# An antibody Fv on the helical face of a phosphopantetheine-binding protein

The surface covered by this antibody fragment centred on a helix of a Streptomyces phosphopantetheine-binding protein, together with the loop leading into it. Exposed aliphatic side chains lay among polar ones along the helix, and neighbouring segments added acidic residues on either side.

Target sequence: MPVDGTTAAEAVLAAFKDVTGDTAPRGLDTLPQDVGEWTSLAHVRLVHAIEQQLGCELPERFLAVGPSLGELAAAAGTGGGTA

Starting Fv: VH: QVQLPESGPRLVKPSETLSLTCSVSGESSGRRIYAWTWIRQHPGKGLEWIGNIENSGRTAYSPSLKTRLTISIDTSKNQFYLRLNSATAADTAVYYCARIAITLSGRKRHIIGMDVWGQGTTVTVSS VL: DIVMTQSPLSLPVTPGEPASISCRSSQSFRRRIRKILIDWYLQKPGQSPQLLIYLTSSRASGVPDRFSGSGSGTYFTLKISRVEAEDVGVYYCMQIMHQPPTFGQGTKVEIK

Predicted starting complex, target first:
Amino acid sequence: MPVDGTTAAEAVLAAFKDVTGDTAPRGLDTLPQDVGEWTSLAHVRLVHAIEQQLGCELPERFLAVGPSLGELAAAAGTGGGTA
Amino acid sequence: QVQLPESGPRLVKPSETLSLTCSVSGESSGRRIYAWTWIRQHPGKGLEWIGNIENSGRTAYSPSLKTRLTISIDTSKNQFYLRLNSATAADTAVYYCARIAITLSGRKRHIIGMDVWGQGTTVTVSS
Amino acid sequence: DIVMTQSPLSLPVTPGEPASISCRSSQSFRRRIRKILIDWYLQKPGQSPQLLIYLTSSRASGVPDRFSGSGSGTYFTLKISRVEAEDVGVYYCMQIMHQPPTFGQGTKVEIK
């Protein structure tokens, strides 16, 4: 549930740029192997930023480096904010 | 008990490469992820983050040093390395290795700053 | 880069008295810079820095409870409830949540 009307996709892409300093080279298809600066530290920062921006809580399987930005956005858009 | 001694030449000539090794000893928890980190402290000044490397080989570098900087790791030797090319007098500092820990337990992961530091090694860049 | 600004830069103290150090983060932000969580480090004379506080208010292992951290937004405080002689050294705040990690300029605490 976005706080300011930002879509999950927009929030994830913006968070990725803030955290890594890079624009996602394949947009939502971007994978960790596409970006060397997508470290475990960056991923913790990325998850934190997504959850704060969207008011959601990502499932545990998304807390480790692996998912694409699109997979993160989908998880935030469908699983966010509700028990 | 984890220790992170730094080693390498104490004197480097200008334009040459500053090279340091951090040797990691002691048992680290297998339930955490670590970022192996270089920090420096210029004479009479504060602390500056240089960069870090994870066991995967993925790195992050200070933007001001990035074009001259390489951090690498050899997990079989429990060592990580700093190479800073084209050294100048501005690179004179005490160099520390340190580790950043990420907790793996629970539903949240947290960054626990630099919980272990080496003793530091002074590198002077001078003719 | 986020600039971390400490105050005071020099803090003479009397043993047994409280001490307080502040740290302020620069924020040129509208909506993208999130709540900053900070660390505090102590560098005793002739030693490497040591972690005192992480996540703004969590004490690191072995750190005495006379040390406490607090703050939110852009303003953070480290307090020592009763200063001891062993607490002298330079204190640094640091943020690690945004790339690159940045330190404050340091606060030198010394016995007056």

Nothing was measured in a laboratory: the structures were predicted, and each effect was judged from a computed assessment of the interface. Binder residues carry the prefix H: for the heavy chain or L: for the light chain, and target residues carry none. Numbering runs sequentially along each chain and follows no antibody scheme. Each candidate was compared with the parent sequence, the best design up to that point.

## The acidic flank and the start of the helix

The first candidate, H:K108F, replaced a CDR-H3 lysine that formed salt bridges with target E51 and E57. It was predicted to diminish binding and was dropped. The phenylalanine found no lasting partner, and H:A35 lost contact with L41. The likely cost was giving up charge pairing with no packing in return.

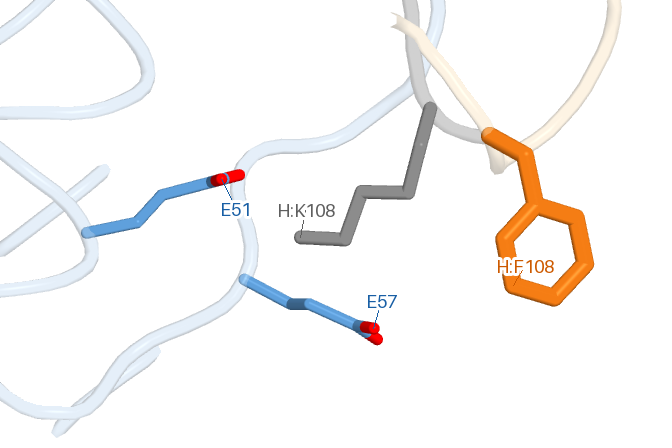
H:K108F near E51 and E57, with the old side chain in gray, the new one in orange and target residues in blue. Here and below, any dashes link polar atoms that lie close in one sampled model; a bond that most other predictions lack is treated as absent in the text.

H:R58L/L:Q99F changed a CDR-H2 arginine that lay against T39 and hydrogen-bonded to the backbone of P32 and V35, along with a CDR-L3 glutamine bonded to R45. The pair ranked about level with the parent sequence, which was retained. Leucine kept only the T39 contact, while phenylalanine met T20 and G21 and made a main-chain hydrogen bond with D18. Gains elsewhere, including a salt bridge from L:R30 to D18, may have helped offset the lost bonds.

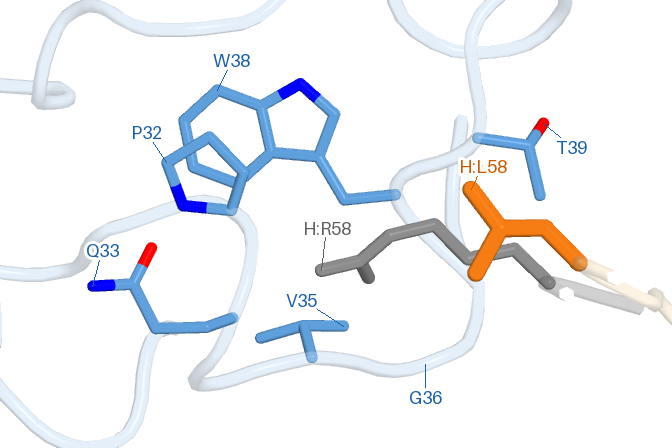
H:R58L beside target P32, V35 and T39.

Next came H:E54W/H:R109Y. The CDR-H2 glutamate had rested against T39 and S40, hydrogen-bonding to the S40 side chain and the backbone of S40 and L41. The CDR-H3 arginine had touched L63 and A64 and bonded to the L63 backbone. This candidate ranked far worse and was discarded. The Fv could not be placed reliably on the target, so no new contacts could be read, and the pair alone did not reveal which mutation was responsible.

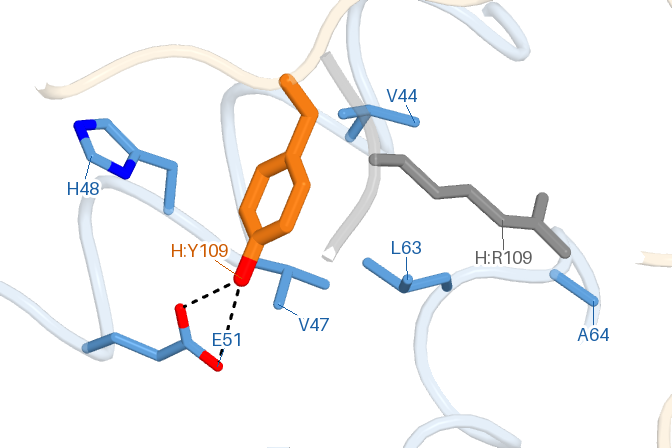
H:R109Y with target V44, L63 and A64.

H:K108R exchanged the lysine paired with E51 and E57 for arginine. The mutation was predicted to boost binding and entered the parent sequence. Arginine kept the E51 salt bridge, gave up E57 and lay against L63, while H:R109 shifted from L63 to V44. Across the interface, L:H98 and L:Q99 picked up D18. Given the phenylalanine result, the site seemed to favor positive charge, with the broad guanidinium group adding a surface for packing.

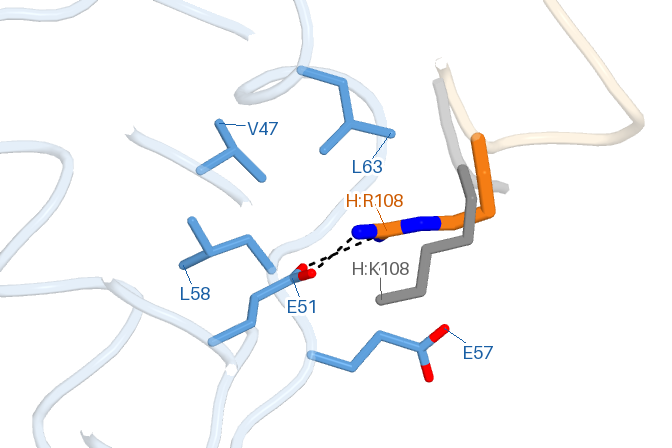
H:K108R among target E51, E57 and L63.

H:E54L put leucine in place of the glutamate that hydrogen-bonded to S40 and L41. Predicted binding diminished sharply, no dependable arrangement of the complex emerged, and the mutation was rejected. Backbone NH groups in the first turn of a helix lack partners within that helix, and a carboxylate can cap them. The glutamate probably did this, which leucine could not.

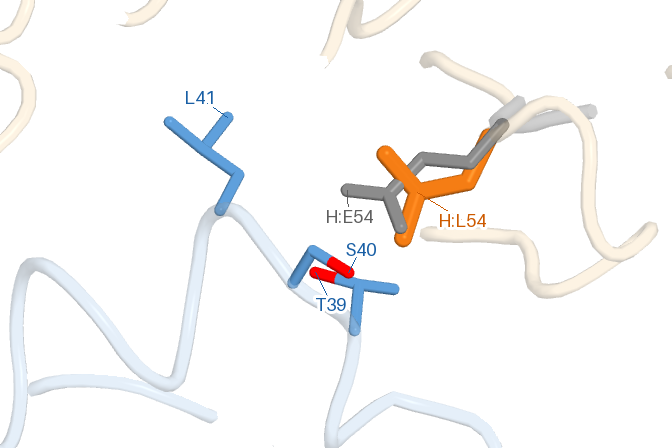
H:E54L laid onto the parent's pose, beside target T39, S40 and L41.

## Along the face of the helix

In H:R109Y/L:I96S, the outgoing arginine touched V44 and A64, and the outgoing CDR-L3 isoleucine bonded to R45 through its backbone. The candidate ranked better, and both mutations were carried forward. Tyrosine lay against V44 and L63, whereas serine only grazed R45. L:L37 gained contact with R45, while H:I33 and H:I102 left S40. An aromatic ring plausibly suited the aliphatic patch, but neither mutation was tested alone. Its tolerance here also pointed to H:E54W as the likely problem in the earlier pair.

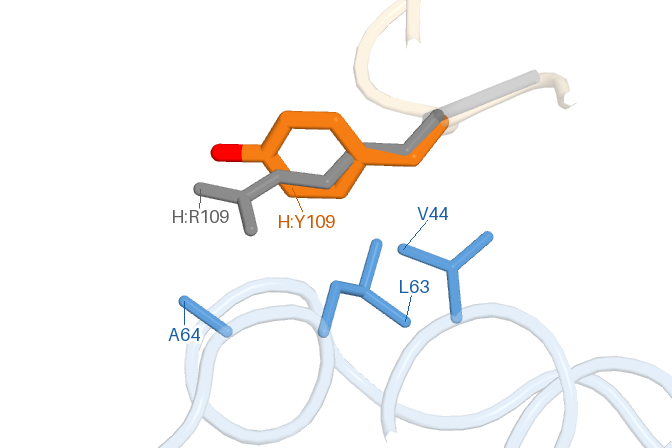
H:R109Y next to target V44, L63 and A64.

L:L37F enlarged the CDR-L1 leucine that now rested on R45. It was predicted to boost binding, giving a new parent sequence. Phenylalanine reached both R45 and H48, and L:S96 gained a hydrogen bond to R45, although H:I102 lost V44. Aromatic rings associate readily with guanidinium and imidazole groups, which may explain the advantage over leucine.

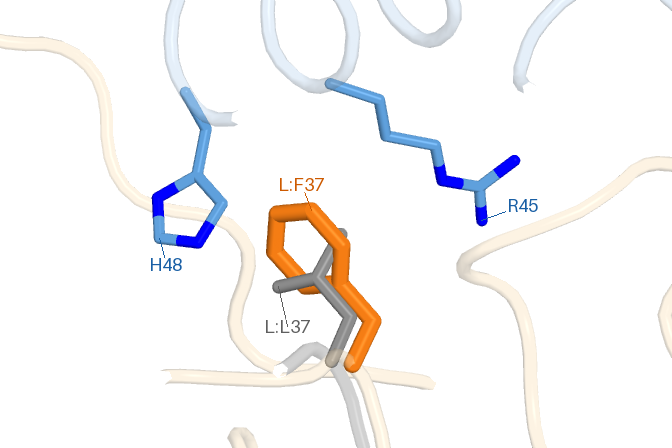
L:L37F with target R45 and H48.

Two CDR-H3 isoleucines in contact with L41 changed together in H:I100V/H:I102P. The result ranked far worse and was set aside. Valine still reached L41, but proline made no consistent contact, and H:R107 lost its packing and salt bridge with E60. Proline restricts the backbone and may have reshaped the loop, though a cost from the shorter valine could not be excluded.

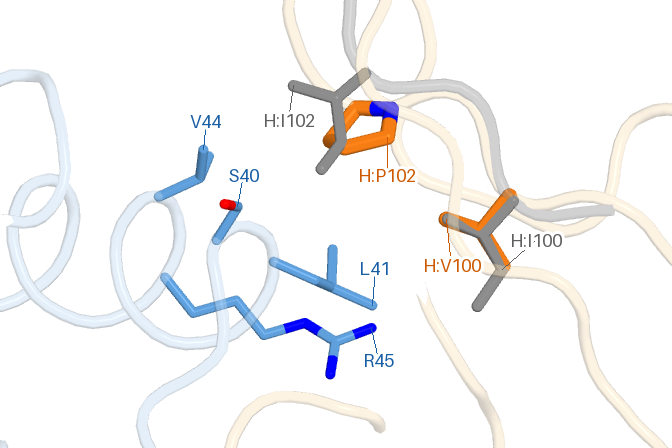
H:I100V/H:I102P around target L41 and V44.

## The light-chain rim

L:R30N/L:R32H replaced two CDR-L1 arginines. In the parent sequence, the first formed a salt bridge with D18, and the second touched Q53 and bonded to its backbone. The ranking hardly moved, and neither mutation was kept. Asparagine hydrogen-bonded to Q53, histidine touched V3, D4 and Q53, and L:K35 lost its backbone bond to Q52. This edge apparently accepted alternative polar contacts.

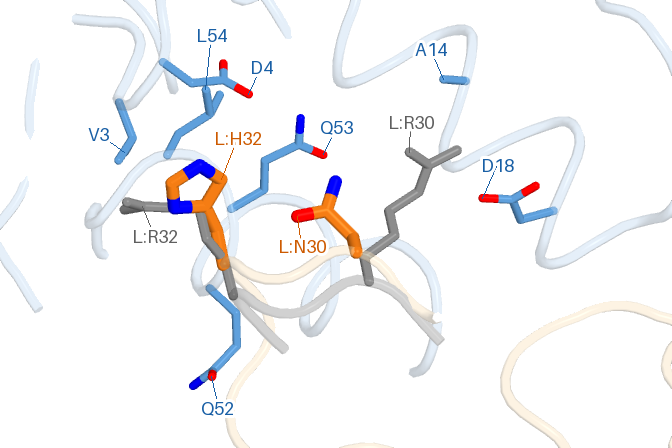
L:R30N/L:R32H with target V3, D4, D18 and Q53.

The neighbouring isoleucine, which lay against A49 and Q52, became tyrosine in L:I33Y. Predicted binding was essentially unchanged, so the parent sequence stood. Tyrosine held on to A49 and traded the Q52 contact for a hydrogen bond to D18, perhaps an even exchange at a site where water could compete.

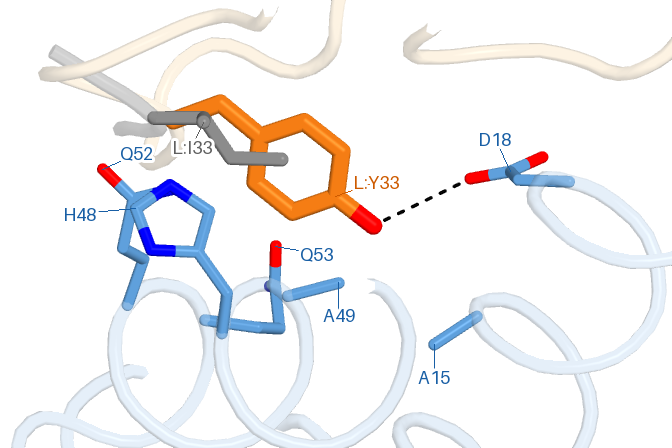
L:I33Y among target D18, A49 and Q52.

L:R32K preserved the charge of the arginine that engaged Q53 and its backbone. This candidate ranked about the same and was not adopted. Lysine still touched Q53 but lacked the hydrogen bond, suggesting, as histidine had, that the bond contributed little.

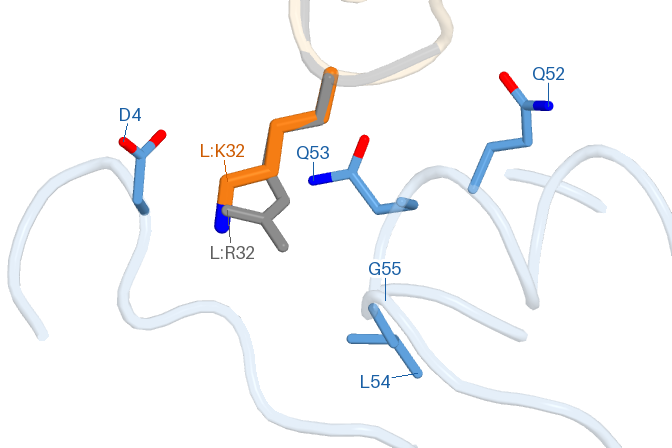
L:R32K near target Q52, Q53 and L54.

L:I33L moved the branch point of the side chain contacting A49 and Q52. It made no appreciable difference to predicted binding, and isoleucine stayed. Like tyrosine, leucine kept A49 and lost Q52, so packing against Q52 appeared dispensable.

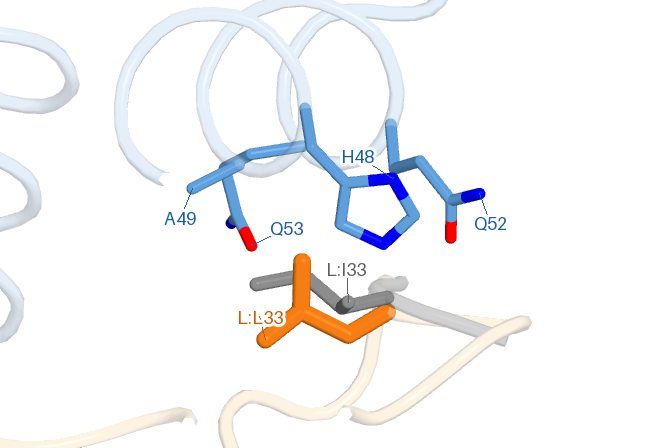
L:I33L beside target A49 and Q52.

In CDR-L3, L:Q99M replaced a glutamine that by now touched T20 and shared a main-chain hydrogen bond with D18. The candidate ranked alongside the parent sequence without displacing it. Methionine preserved both interactions and added G21. Phenylalanine had made the same backbone bond, which seemed to depend little on the side chain.

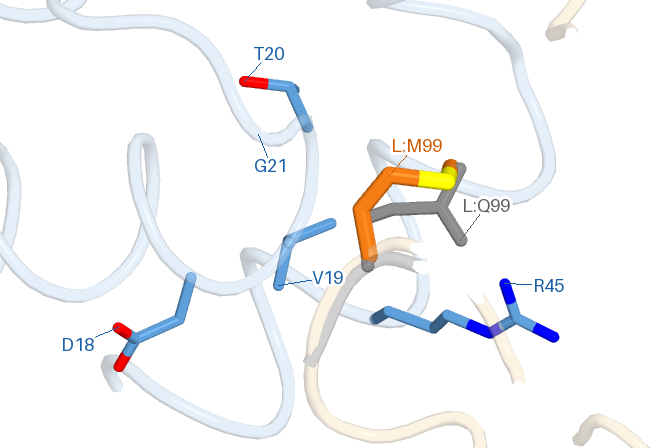
L:Q99M with target D18, T20 and G21.

L:R34Q removed the charge from a CDR-L1 residue whose backbone bonded to Q52. The predicted effect was neutral, and arginine was retained. Glutamine made the same bond, and presumably little changed because neither side chain engaged the target.

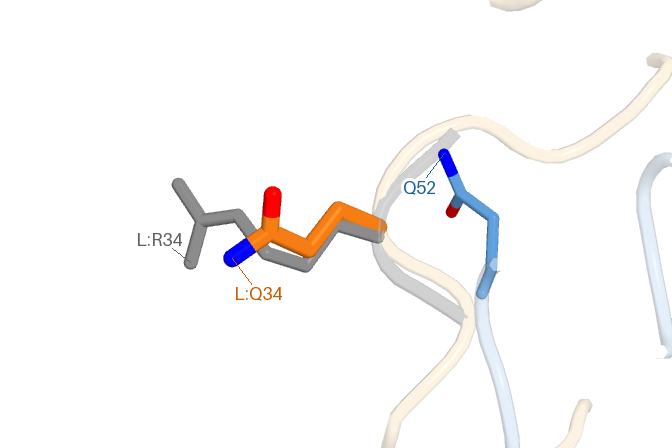
L:R34Q next to target Q52.

## Under the heavy-chain loops

H:Y109W/L:R30K altered the tyrosine lying on V44 and L63 and the arginine paired with D18. The two together ranked much like the parent sequence and were left out. Tryptophan kept only V44, lysine merely brushed Q53, and H:R58 gained a bond to the G36 backbone. The lost contacts were probably either minor or compensated.

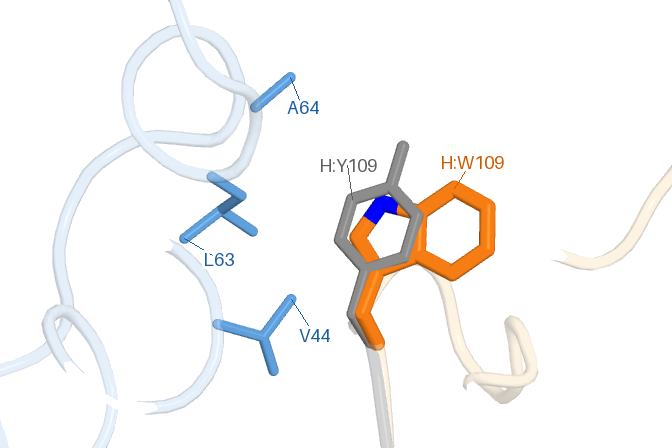
H:Y109W with target V44, L63 and A64.

H:I102R introduced a charge where isoleucine had rested against L41. It was predicted to diminish binding and went no further. Arginine made only glancing contact with V44, and H:A35 also lost L41. Together with the proline-containing candidate, this suggested that L41 was best served by close aliphatic packing from this position.

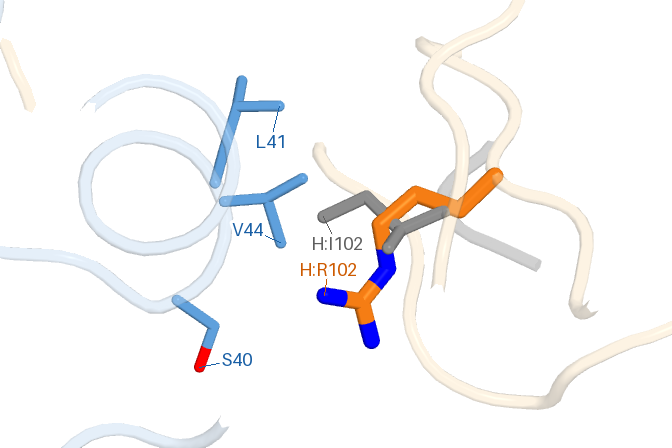
H:I102R near target S40, L41 and V44.

With H:R107L/H:Y109W, the mutations fell on an arginine that packed against and formed a salt bridge with E60, and on the tyrosine touching V44 and L63. Predicted binding stayed about where it was, as did the parent sequence. Leucine maintained contact with E60 without the charge, and tryptophan again touched only V44. The E60 salt bridge thus appeared nonessential, as exposed ion pairs often are.

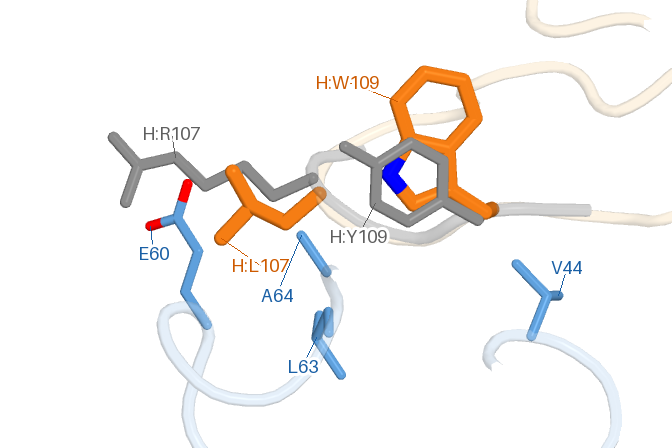
H:R107L/H:Y109W with target V44, E60 and L63.

H:E54N substituted a shorter, neutral amide for the carboxylate bonded to S40 and L41. The candidate ranked far worse, gave no trustworthy placement on the target and was rejected. Polarity alone was evidently insufficient, and the site probably required glutamate's reach, its charge or both.

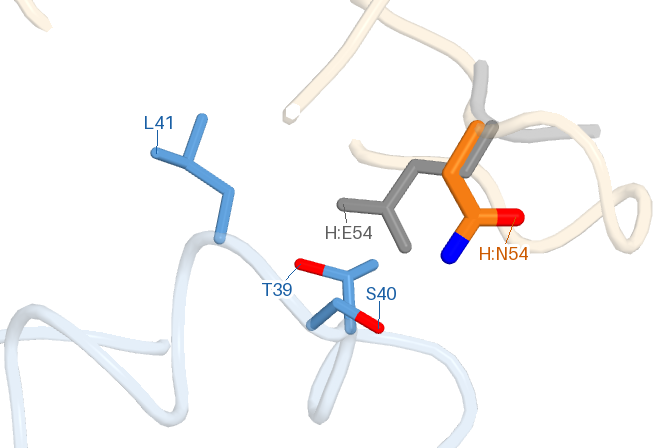
H:E54N laid onto the parent's pose, beside target T39, S40 and L41.

## The interface as a whole

The best design carried H:K108R/H:R109Y/L:L37F/L:I96S. It ranked far better than the starting Fv, and its interface was predicted with confidence.

Final Fv: VH: QVQLPESGPRLVKPSETLSLTCSVSGESSGRRIYAWTWIRQHPGKGLEWIGNIENSGRTAYSPSLKTRLTISIDTSKNQFYLRLNSATAADTAVYYCARIAITLSGRRYHIIGMDVWGQGTTVTVSS VL: DIVMTQSPLSLPVTPGEPASISCRSSQSFRRRIRKIFIDWYLQKPGQSPQLLIYLTSSRASGVPDRFSGSGSGTYFTLKISRVEAEDVGVYYCMQSMHQPPTFGQGTKVEIK

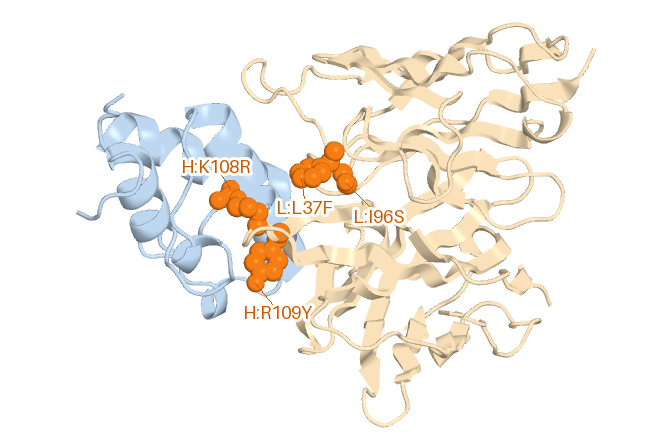
The final complex, with the target in pale blue, the binder in pale orange and the mutated side chains as orange spheres.

Above all, the predictions favored glutamate at H:54, facing the backbone of S40 and L41. Beside it, they favored keeping the isoleucines at H:100 and H:102 around L41, with the evidence clearer for H:102. Arginine served best of the residues tried at H:108, where it met both E51 and L63, and phenylalanine at L:37 suited R45 and H48. Tyrosine at H:109, over V44 and L63, and serine at L:96, next to R45, were supported as a pair.

The light-chain rim, H:58 and H:107 tolerated the substitutions tried without benefiting from them. The changes to avoid, by these predictions, were removing the H:54 carboxylate, trading the positive charge at H:108 for a nonpolar ring, and disturbing the packing around L41 with a charged residue or, probably, a proline.